A minibinder against FliW, one step at a time

The starting design is an 89-residue minibinder that lays a helix and a sheet of strands against its target, the flagellar assembly factor FliW from Spirochaetales. All structures and outcomes here are computed predictions, plausible but unconfirmed by measurement.

Target sequence: MTIDSRAFGSIDVDDKQIISFPKGILGFEDHHDFALLDASQAPFYWLQSLSNAQTAFVLISPDVFRKDYELSVVSAELELLEIVQKDDGDLVYRGSDESAELLVLSIVTVTADKNQMTANLQGPIIINPRDRLGMQGIQTDAKWKTKHFILQEMSQGEGG

Starting design: GLSLIERIMKFADEAIAIVKKALELAEKGYVKNAEKDKDNPNATIYEIETPDARYVLSITRNGGEDIVLVDVFEGDKKRPVLLTLPAQQ

Predicted structure:
């Protein structure tokens, strides 16, 4: 399908790249359809709103800079992704349970100093690519912050 | 080829440079038009024009961090940059 992106102009995207966000994203709750674009800028993705050509987010997989990252969210919130959980809805979903082919990405913020480029690991973008459903989650583990310094955490990782 | 760290640094360097240039031109009075986005009242769109290039800068405010999109037009070529920046003011 053809979409309008202020950044990329009118572009053709595969329908599999179109992700429905039933509740939108924090601050953009009325935006319900997004295209996930790689834009030849690995390791970054663009999440382009179809509701407004000027609204998009830069995303990165936490695996790039924090390999110990684990999704931990209230299971009832994942009902939007059509992920079946245990009954009662009070249970916490953990991504390491390999229930899913979920794609977990984090929103990138860049400051004037590139060493202060951060990823929001507290509010991950969670996508079910099979059903093309997405949401912004809320991490239950308090160790994950809204500002994780990407380059600093990469340099502090165990040397390969 | 560039390593993963080098690609991340290059992305950040290019994005920061374009946004800084657009903001600098805005402060120097090169803004030709500024208007609110009809579909997003939290967004303001600035058109910045110099003899060599035209910049379309969109700033969307959400209470803490700004989403900044800059398009640079040099002749027929368009170079987009998208950043999320800490709020300024």
């Amino acid at each position: 399908m053809t979409i309008d992106s202020r950044a990329f102009g009118s572009i053709d995207v595969d329908d599999k790249q179109i992700i429905s966000f039933p509740k939108g994203i924090l601050g953009f709750e009325d935006h319900h359809d997004f295209a996930l674009l790689d834009a030849s800028q690995a390791p970054f993705y663009w999440l382009q709103s179809l509701s407004n050509a000027q609204t998009a987010f830069v995303l990165i997989s936490p695996d790039v800079f924090r390999k110990d990252y684990e999704l931990s969210v209230v299971s009832a919130e994942l009902e939007l992704l059509e992920i079946v959980q245990k009954d009662d809805g009070d249970l916490v979903y953990r991504g390491s349970d390999e229930s899913a082919e979920l794609l977990v990405l984090s929103i990138v913020t860049v400051t004037a100093d590139k060493n202060q480029m951060t990823a929001n690991l507290q509010g991950p973008i969670i996508i079910n690519p099979r059903d093309r459903l997405g949401m912004q989650g809320i991490q239950t583990d308090a160790k994950w912050k809204t500002k994780h310094f990407i380059l600093q955490e990469m340099s502090q990782g165990e040397g390969g | 080829g560039l390593s993963l760290i080098e690609r991340i640094m290059k992305f950040a360097d290019e994005a920061i440079a374009i946004v800084k240039k657009a903001l600098e031109l805005a402060e120097k009075g090169y803004v030709k038009n500024a208007e609110k986005d009809k579909d997003n009242p939290n967004a303001t769109i600035y058109e910045i024009e110099t003899p060599d290039a035209r910049y379309v800068l969109s700033i969307t405010r959400n209470g803490g961090e700004d989403i900044v999109l800059v398009d640079v037009f040099e002749g027929d070529k368009k170079r987009p940059v998208l950043l999320t920046l800490p709020a300024q003011q």

On the binder's helix, L4, I8 and F11 cover a largely hydrophobic patch that includes target P43, F44, V58 and M154. On the sheet, binder L69 and L82 meet target W46, while binder T84 makes a backbone-to-backbone hydrogen bond with target V110. Each step applies swaps to the incumbent, the best binder so far, and they carry forward only if the variant outranks it.

Step 1, I45Q/P86N, ranks lower than the starting design. Binder I45, in strand 2, rests against target Q54, and binder P86, in strand 5, against target T109 and T111. Polar amides may replace this packing poorly, but the variant has no reliable pose, and neither swap can be blamed alone.

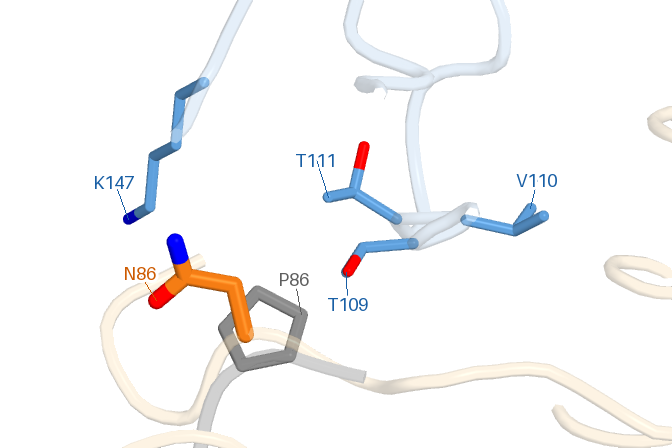
P86N near target T109, V110 and T111, with the old side chain gray, the new one orange and target residues blue. Dashes in these pictures mark polar contacts in a single prediction; the text goes by what most predictions agree on, which may be fewer bonds.

In step 2, I16D/L85T underperforms in silico. The binder's helical I16 lies against target V110, A112 and K114, whereas its L85, in strand 5, only grazes FliW. Placing a charge where a hydrocarbon packs could be costly, though the new pose is too uncertain to show this.

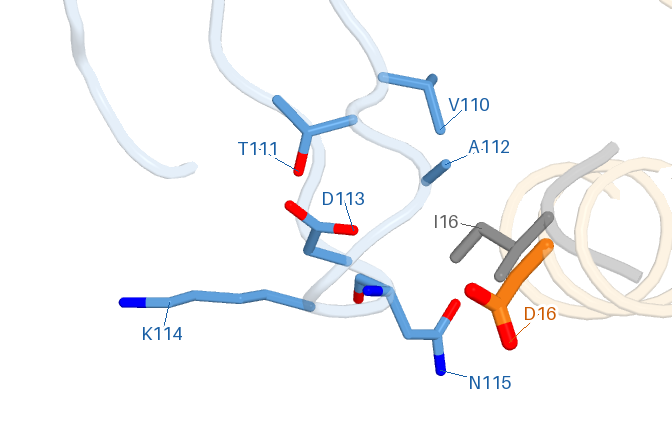
I16D beside target V110, A112 and K114.

Predicted binding is weaker with I5L/I16W, step 3. Leucine is a conservative replacement for the binder's helical I5, which touches target M154, while tryptophan adds considerable bulk at position 16. No dependable pose emerges. Together with step 2, this suggests that position 16 suits a moderately sized aliphatic residue, although neither step isolates it.

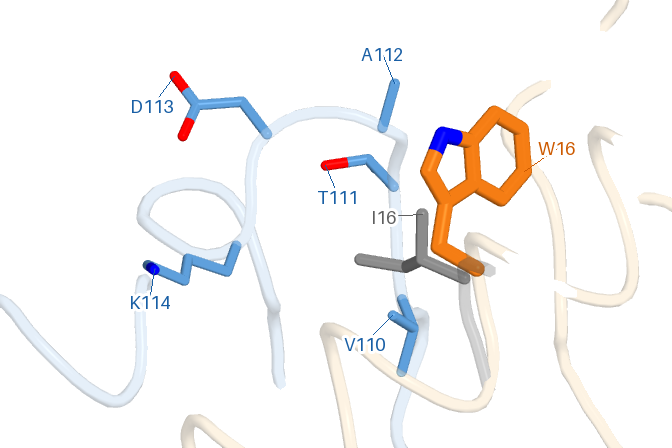
I16W beside target V110, A112 and K114.

Step 4, I5K/P80R, ranks far higher and becomes the incumbent. Binder K5 keeps the contact with target M154, adds target L151 and hydrogen-bonds to target S155. In strand 5, where proline touches target A7, arginine instead lies against target W46 and hydrogen-bonds to target Q48 and the backbone of target A53. Both new side chains offer a long stem for packing and a polar tip, which may explain the gain. The pose also shifts: binder M9 and A12 reach target K114, while binder I16 loses target V110 and K114. The credit therefore belongs to the pair.

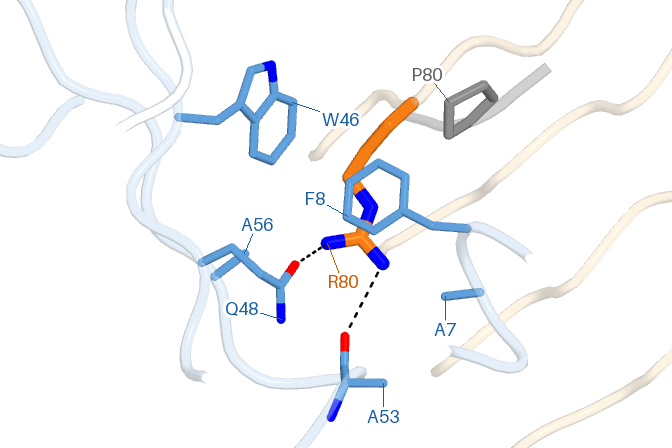
P80R among target A7, W46, Q48 and A53.

With R7L/F11T, step 5, predicted binding is far weaker. On the binder's helix, R7 merely brushes target A42 and P43, but F11 nestles among target Q41, F44, V58 and V110. The variant cannot be placed reliably. Losing the ring is the likelier cause, since threonine is too small to fill the same space.

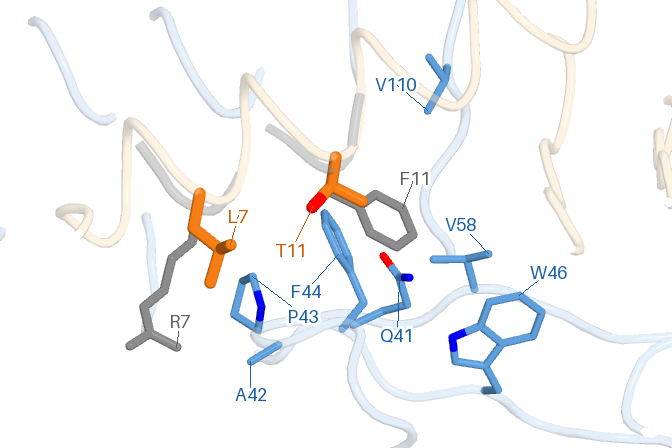
F11T and R7L near target Q41, P43, F44 and V58.

Step 6 tries S58H/R80T, which ranks far lower. In strand 3, histidine touches target Q54 just as serine does. Binder T80, however, falls back on target A7, giving up the arginine's packing against target W46 and its hydrogen bonds. Added contacts along the binder's helix do not compensate. This points to R80 as important, although the histidine could contribute to the loss.

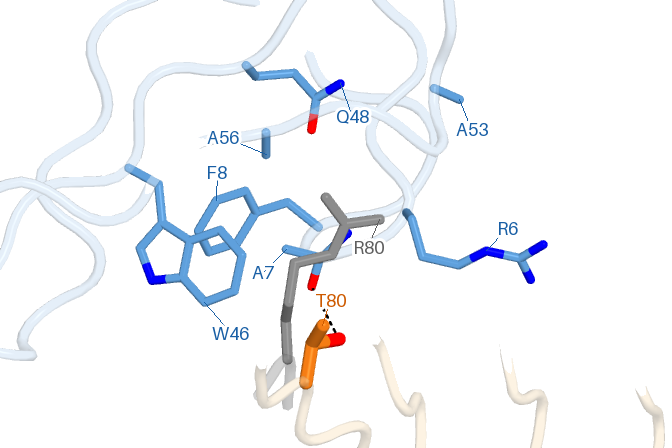
R80T among target A7, W46, Q48 and A53.

L57M/V81A, step 7, outperforms the incumbent in silico and replaces it, so these swaps join K5 and R80. Binder position 57, in strand 3, has no lasting target contact before or after, and position 81, in strand 5, only skims target W46 either way. Elsewhere, binder K10, A12 and K78 gain target Q41, M117 and F8, respectively, while binder F11 loses target V110. The binder may settle differently, but contacts at the swapped positions do not explain the gain.

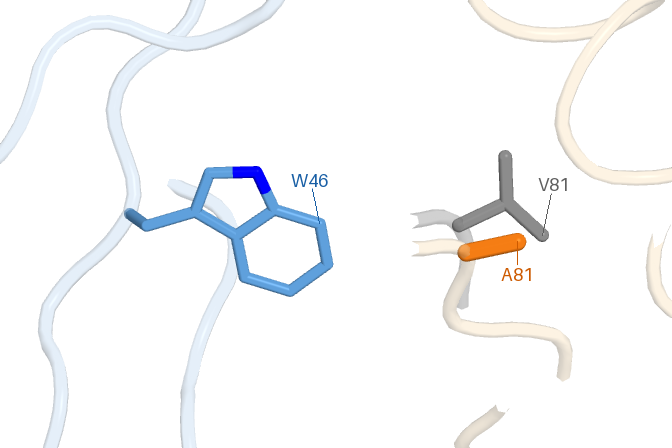
V81A near target W46.

Step 8, L4P/L82Q, ranks about level, so the incumbent stays. Binder L4 packs against target P43, V64 and M154, whereas proline hardly reaches even the last of these. In strand 5, binder Q82 keeps target W46 and trades packing against target V58 for a hydrogen bond to the backbone of target A56. That bond may offset the lost packing, or both positions may simply be tolerant.

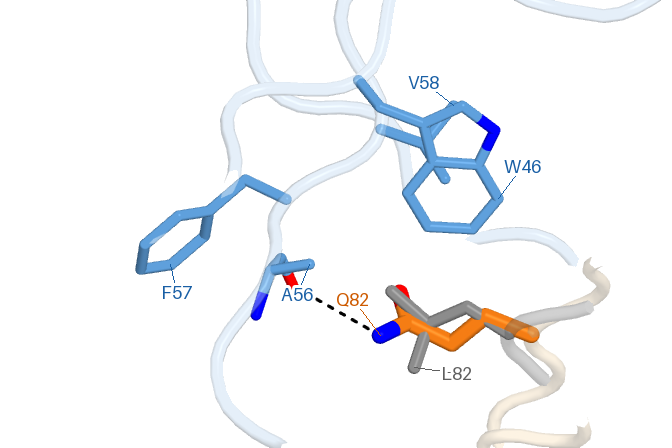
L82Q among target W46, A56 and V58.

Predicted binding is essentially unchanged by N33D/I45H in step 9. Binder D33, in strand 1, turns a glancing contact with target R6 into a salt bridge. Binder H45 retains the packing against target Q54, and binder S58 gains a hydrogen bond to that residue. Such polar contacts may barely repay the cost of displacing water.

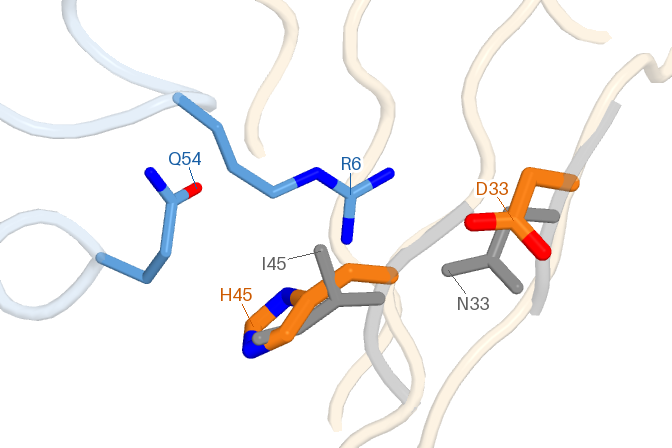
I45H and N33D with target Q54 and R6.

In step 10, E35Y/D39L performs much like the incumbent in silico. Tyrosine in strand 1 forfeits the glutamate's salt bridge to target R6 and finds no stable partner on FliW. In a binder loop, leucine replaces the aspartate's hydrogen bond to target N52 with packing. Neither polar contact appears essential.

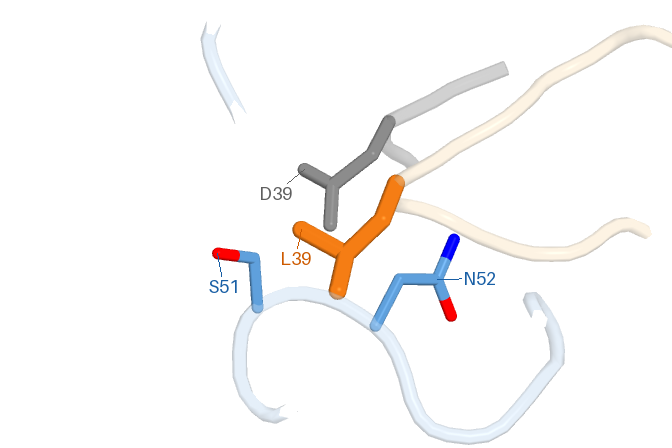
D39L near target S51 and N52.

R7Q/M9E, step 11, leaves the ranking about the same. Binder position 7 stays at the fringe of target Q41 and A42. Further along the helix, glutamate lies against target K114 and L151 as methionine does, perhaps because its stem supplies enough packing. No salt bridge appears between it and the lysine, despite their opposite charges.

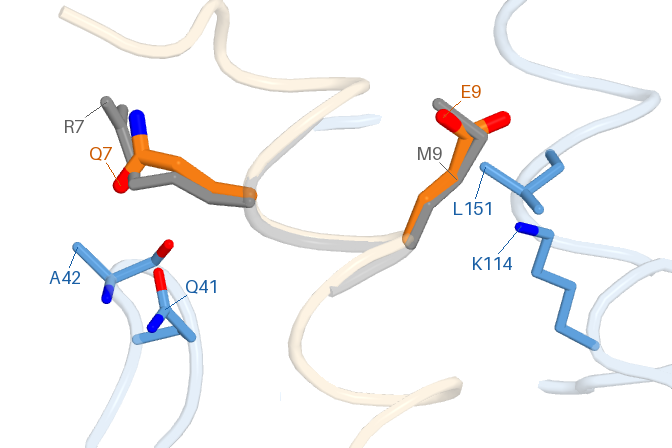
M9E and R7Q with target Q41, A42, K114 and L151.

Step 12 brings L2G/E14N, with little change in predicted binding. Binder position 2, in a loop, has no persistent target contact in either form, and helical position 14 remains marginal near target Q41. Binder K10 and F11 both lose their packing against that glutamine, suggesting that it contributes little.

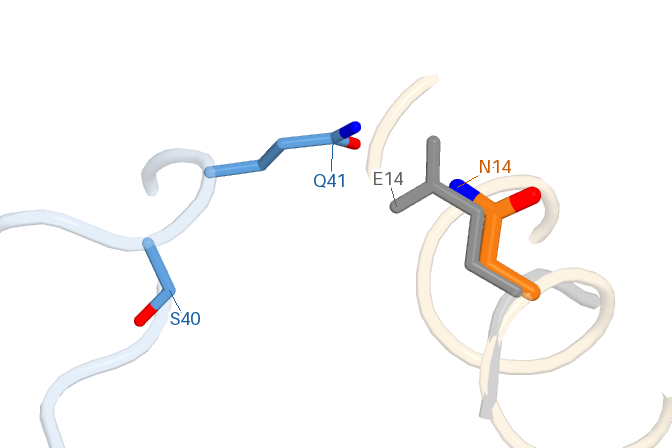
E14N near target S40 and Q41.

A12I/E47W ranks lower in step 13. The binder's helical A12 fits against target K114 and M117, and isoleucine adds target V110. In strand 2, tryptophan gives up the glutamate's packing and salt bridge with target R6. Binder I8 also loses target L151, and binder R80 loses its bond to the backbone of target A53. Extra bulk may be nudging the partners apart, or the lost salt bridge may matter; the paired swaps leave this open.

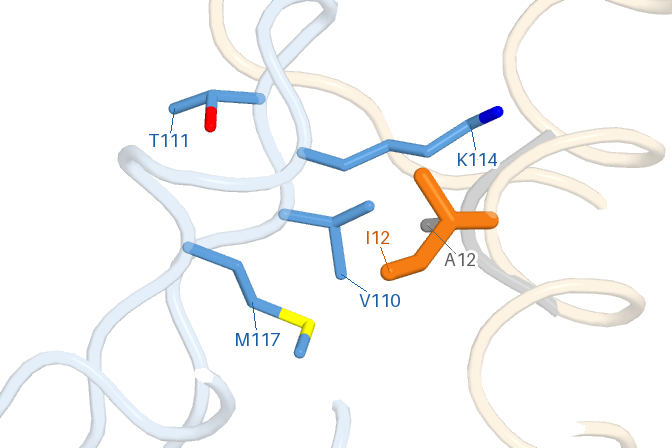
A12I among target V110, K114 and M117.

Step 14, L4P/D39S, roughly ties with the incumbent. Proline again sheds most of the leucine's packing, leaving faint contact with target V64 and M154, while serine preserves the binder loop's hydrogen bond to target N52. Proline often disrupts helices, but it is probably tolerated here because it sits near the helix's beginning.

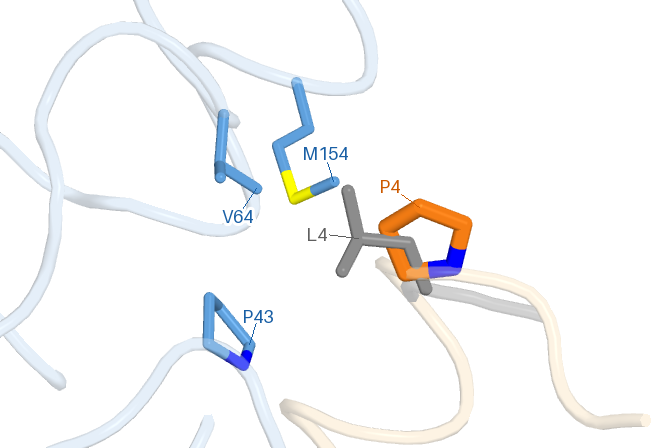
L4P near target P43, V64 and M154.

For M9T/D71V, step 15, predicted binding holds about steady. The shorter threonine keeps target K114 but loses target L151. In strand 4, valine packs against target F8, where aspartate only grazes target A7. Nearby contacts rearrange, with binder I45 moving from target Q54 to target F8, so this part of the interface seems to allow alternative arrangements.

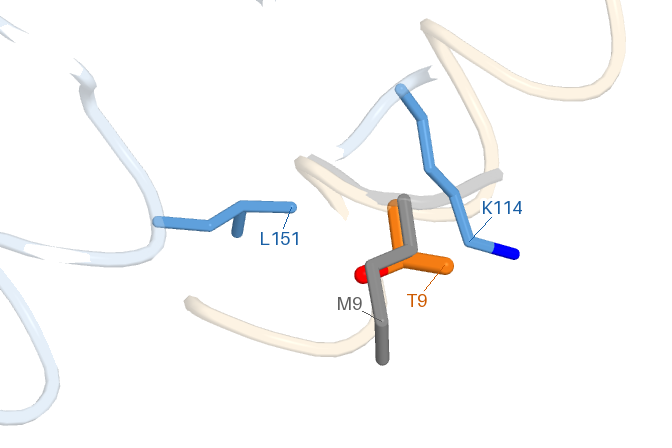
M9T with target K114 and L151.

Step 16, L4S/F11D, underperforms by a wide margin in silico. The swaps remove the leucine that meets target P43, V64 and M154 and the ring that meets target A39, Q41, F44 and V58, and no trustworthy pose remains. Since binder position 4 tolerates losing its packing in steps 8 and 14, a small, charged residue at position 11 is the stronger suspect, echoing step 5.

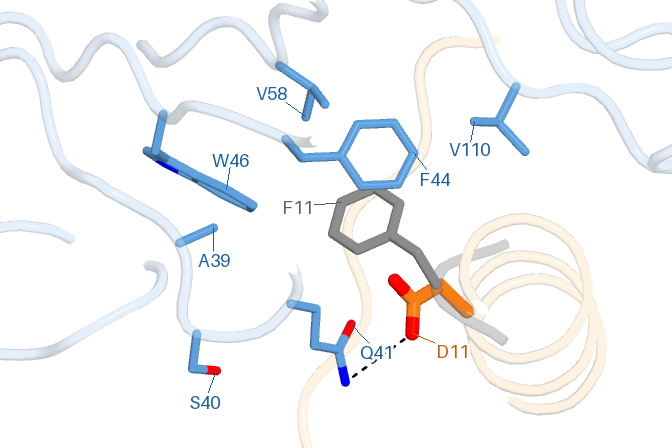
F11D among target A39, Q41, F44 and V58.

The best design overall is the incumbent from step 7, carrying I5K/L57M/P80R/V81A. It ranks far higher than the start, and its interface is predicted with confidence.

Final design: GLSLKERIMKFADEAIAIVKKALELAEKGYVKNAEKDKDNPNATIYEIETPDARYVMSITRNGGEDIVLVDVFEGDKKRRALLTLPAQQ

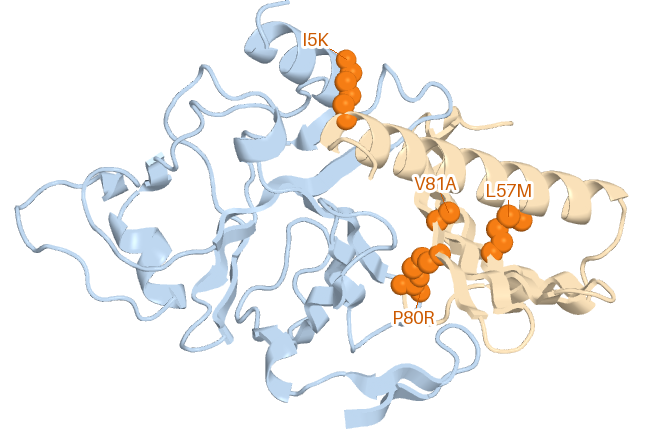
The whole final complex, with the target pale blue, the binder pale orange and side chains that differ from the start as orange spheres.

Against FliW, the predictions favor a hydrophobic helix face, with binder I8 against target P43, F44 and M117 and an aromatic F11 against target F44 and V58. They also favor long side chains that both pack and hydrogen-bond: binder R80 at target W46, Q48 and A53, and binder K5 at target L151, M154 and S155. Binder M57 and A81 are favored as a pair, for unclear reasons. Binder T84 supplies backbone pairing with target V110, although it, like I8, is never varied.

Because the swaps come in pairs, advice on single positions is an inference. The predictions argue against small polar or charged residues at binder position 11, a short side chain at 80, charge or great bulk at 16, and the combinations I45Q/P86N and A12I/E47W. Binder positions 9 and 39 accept varied chemistry, and an extra salt bridge to target R6 brings no evident gain in predicted binding.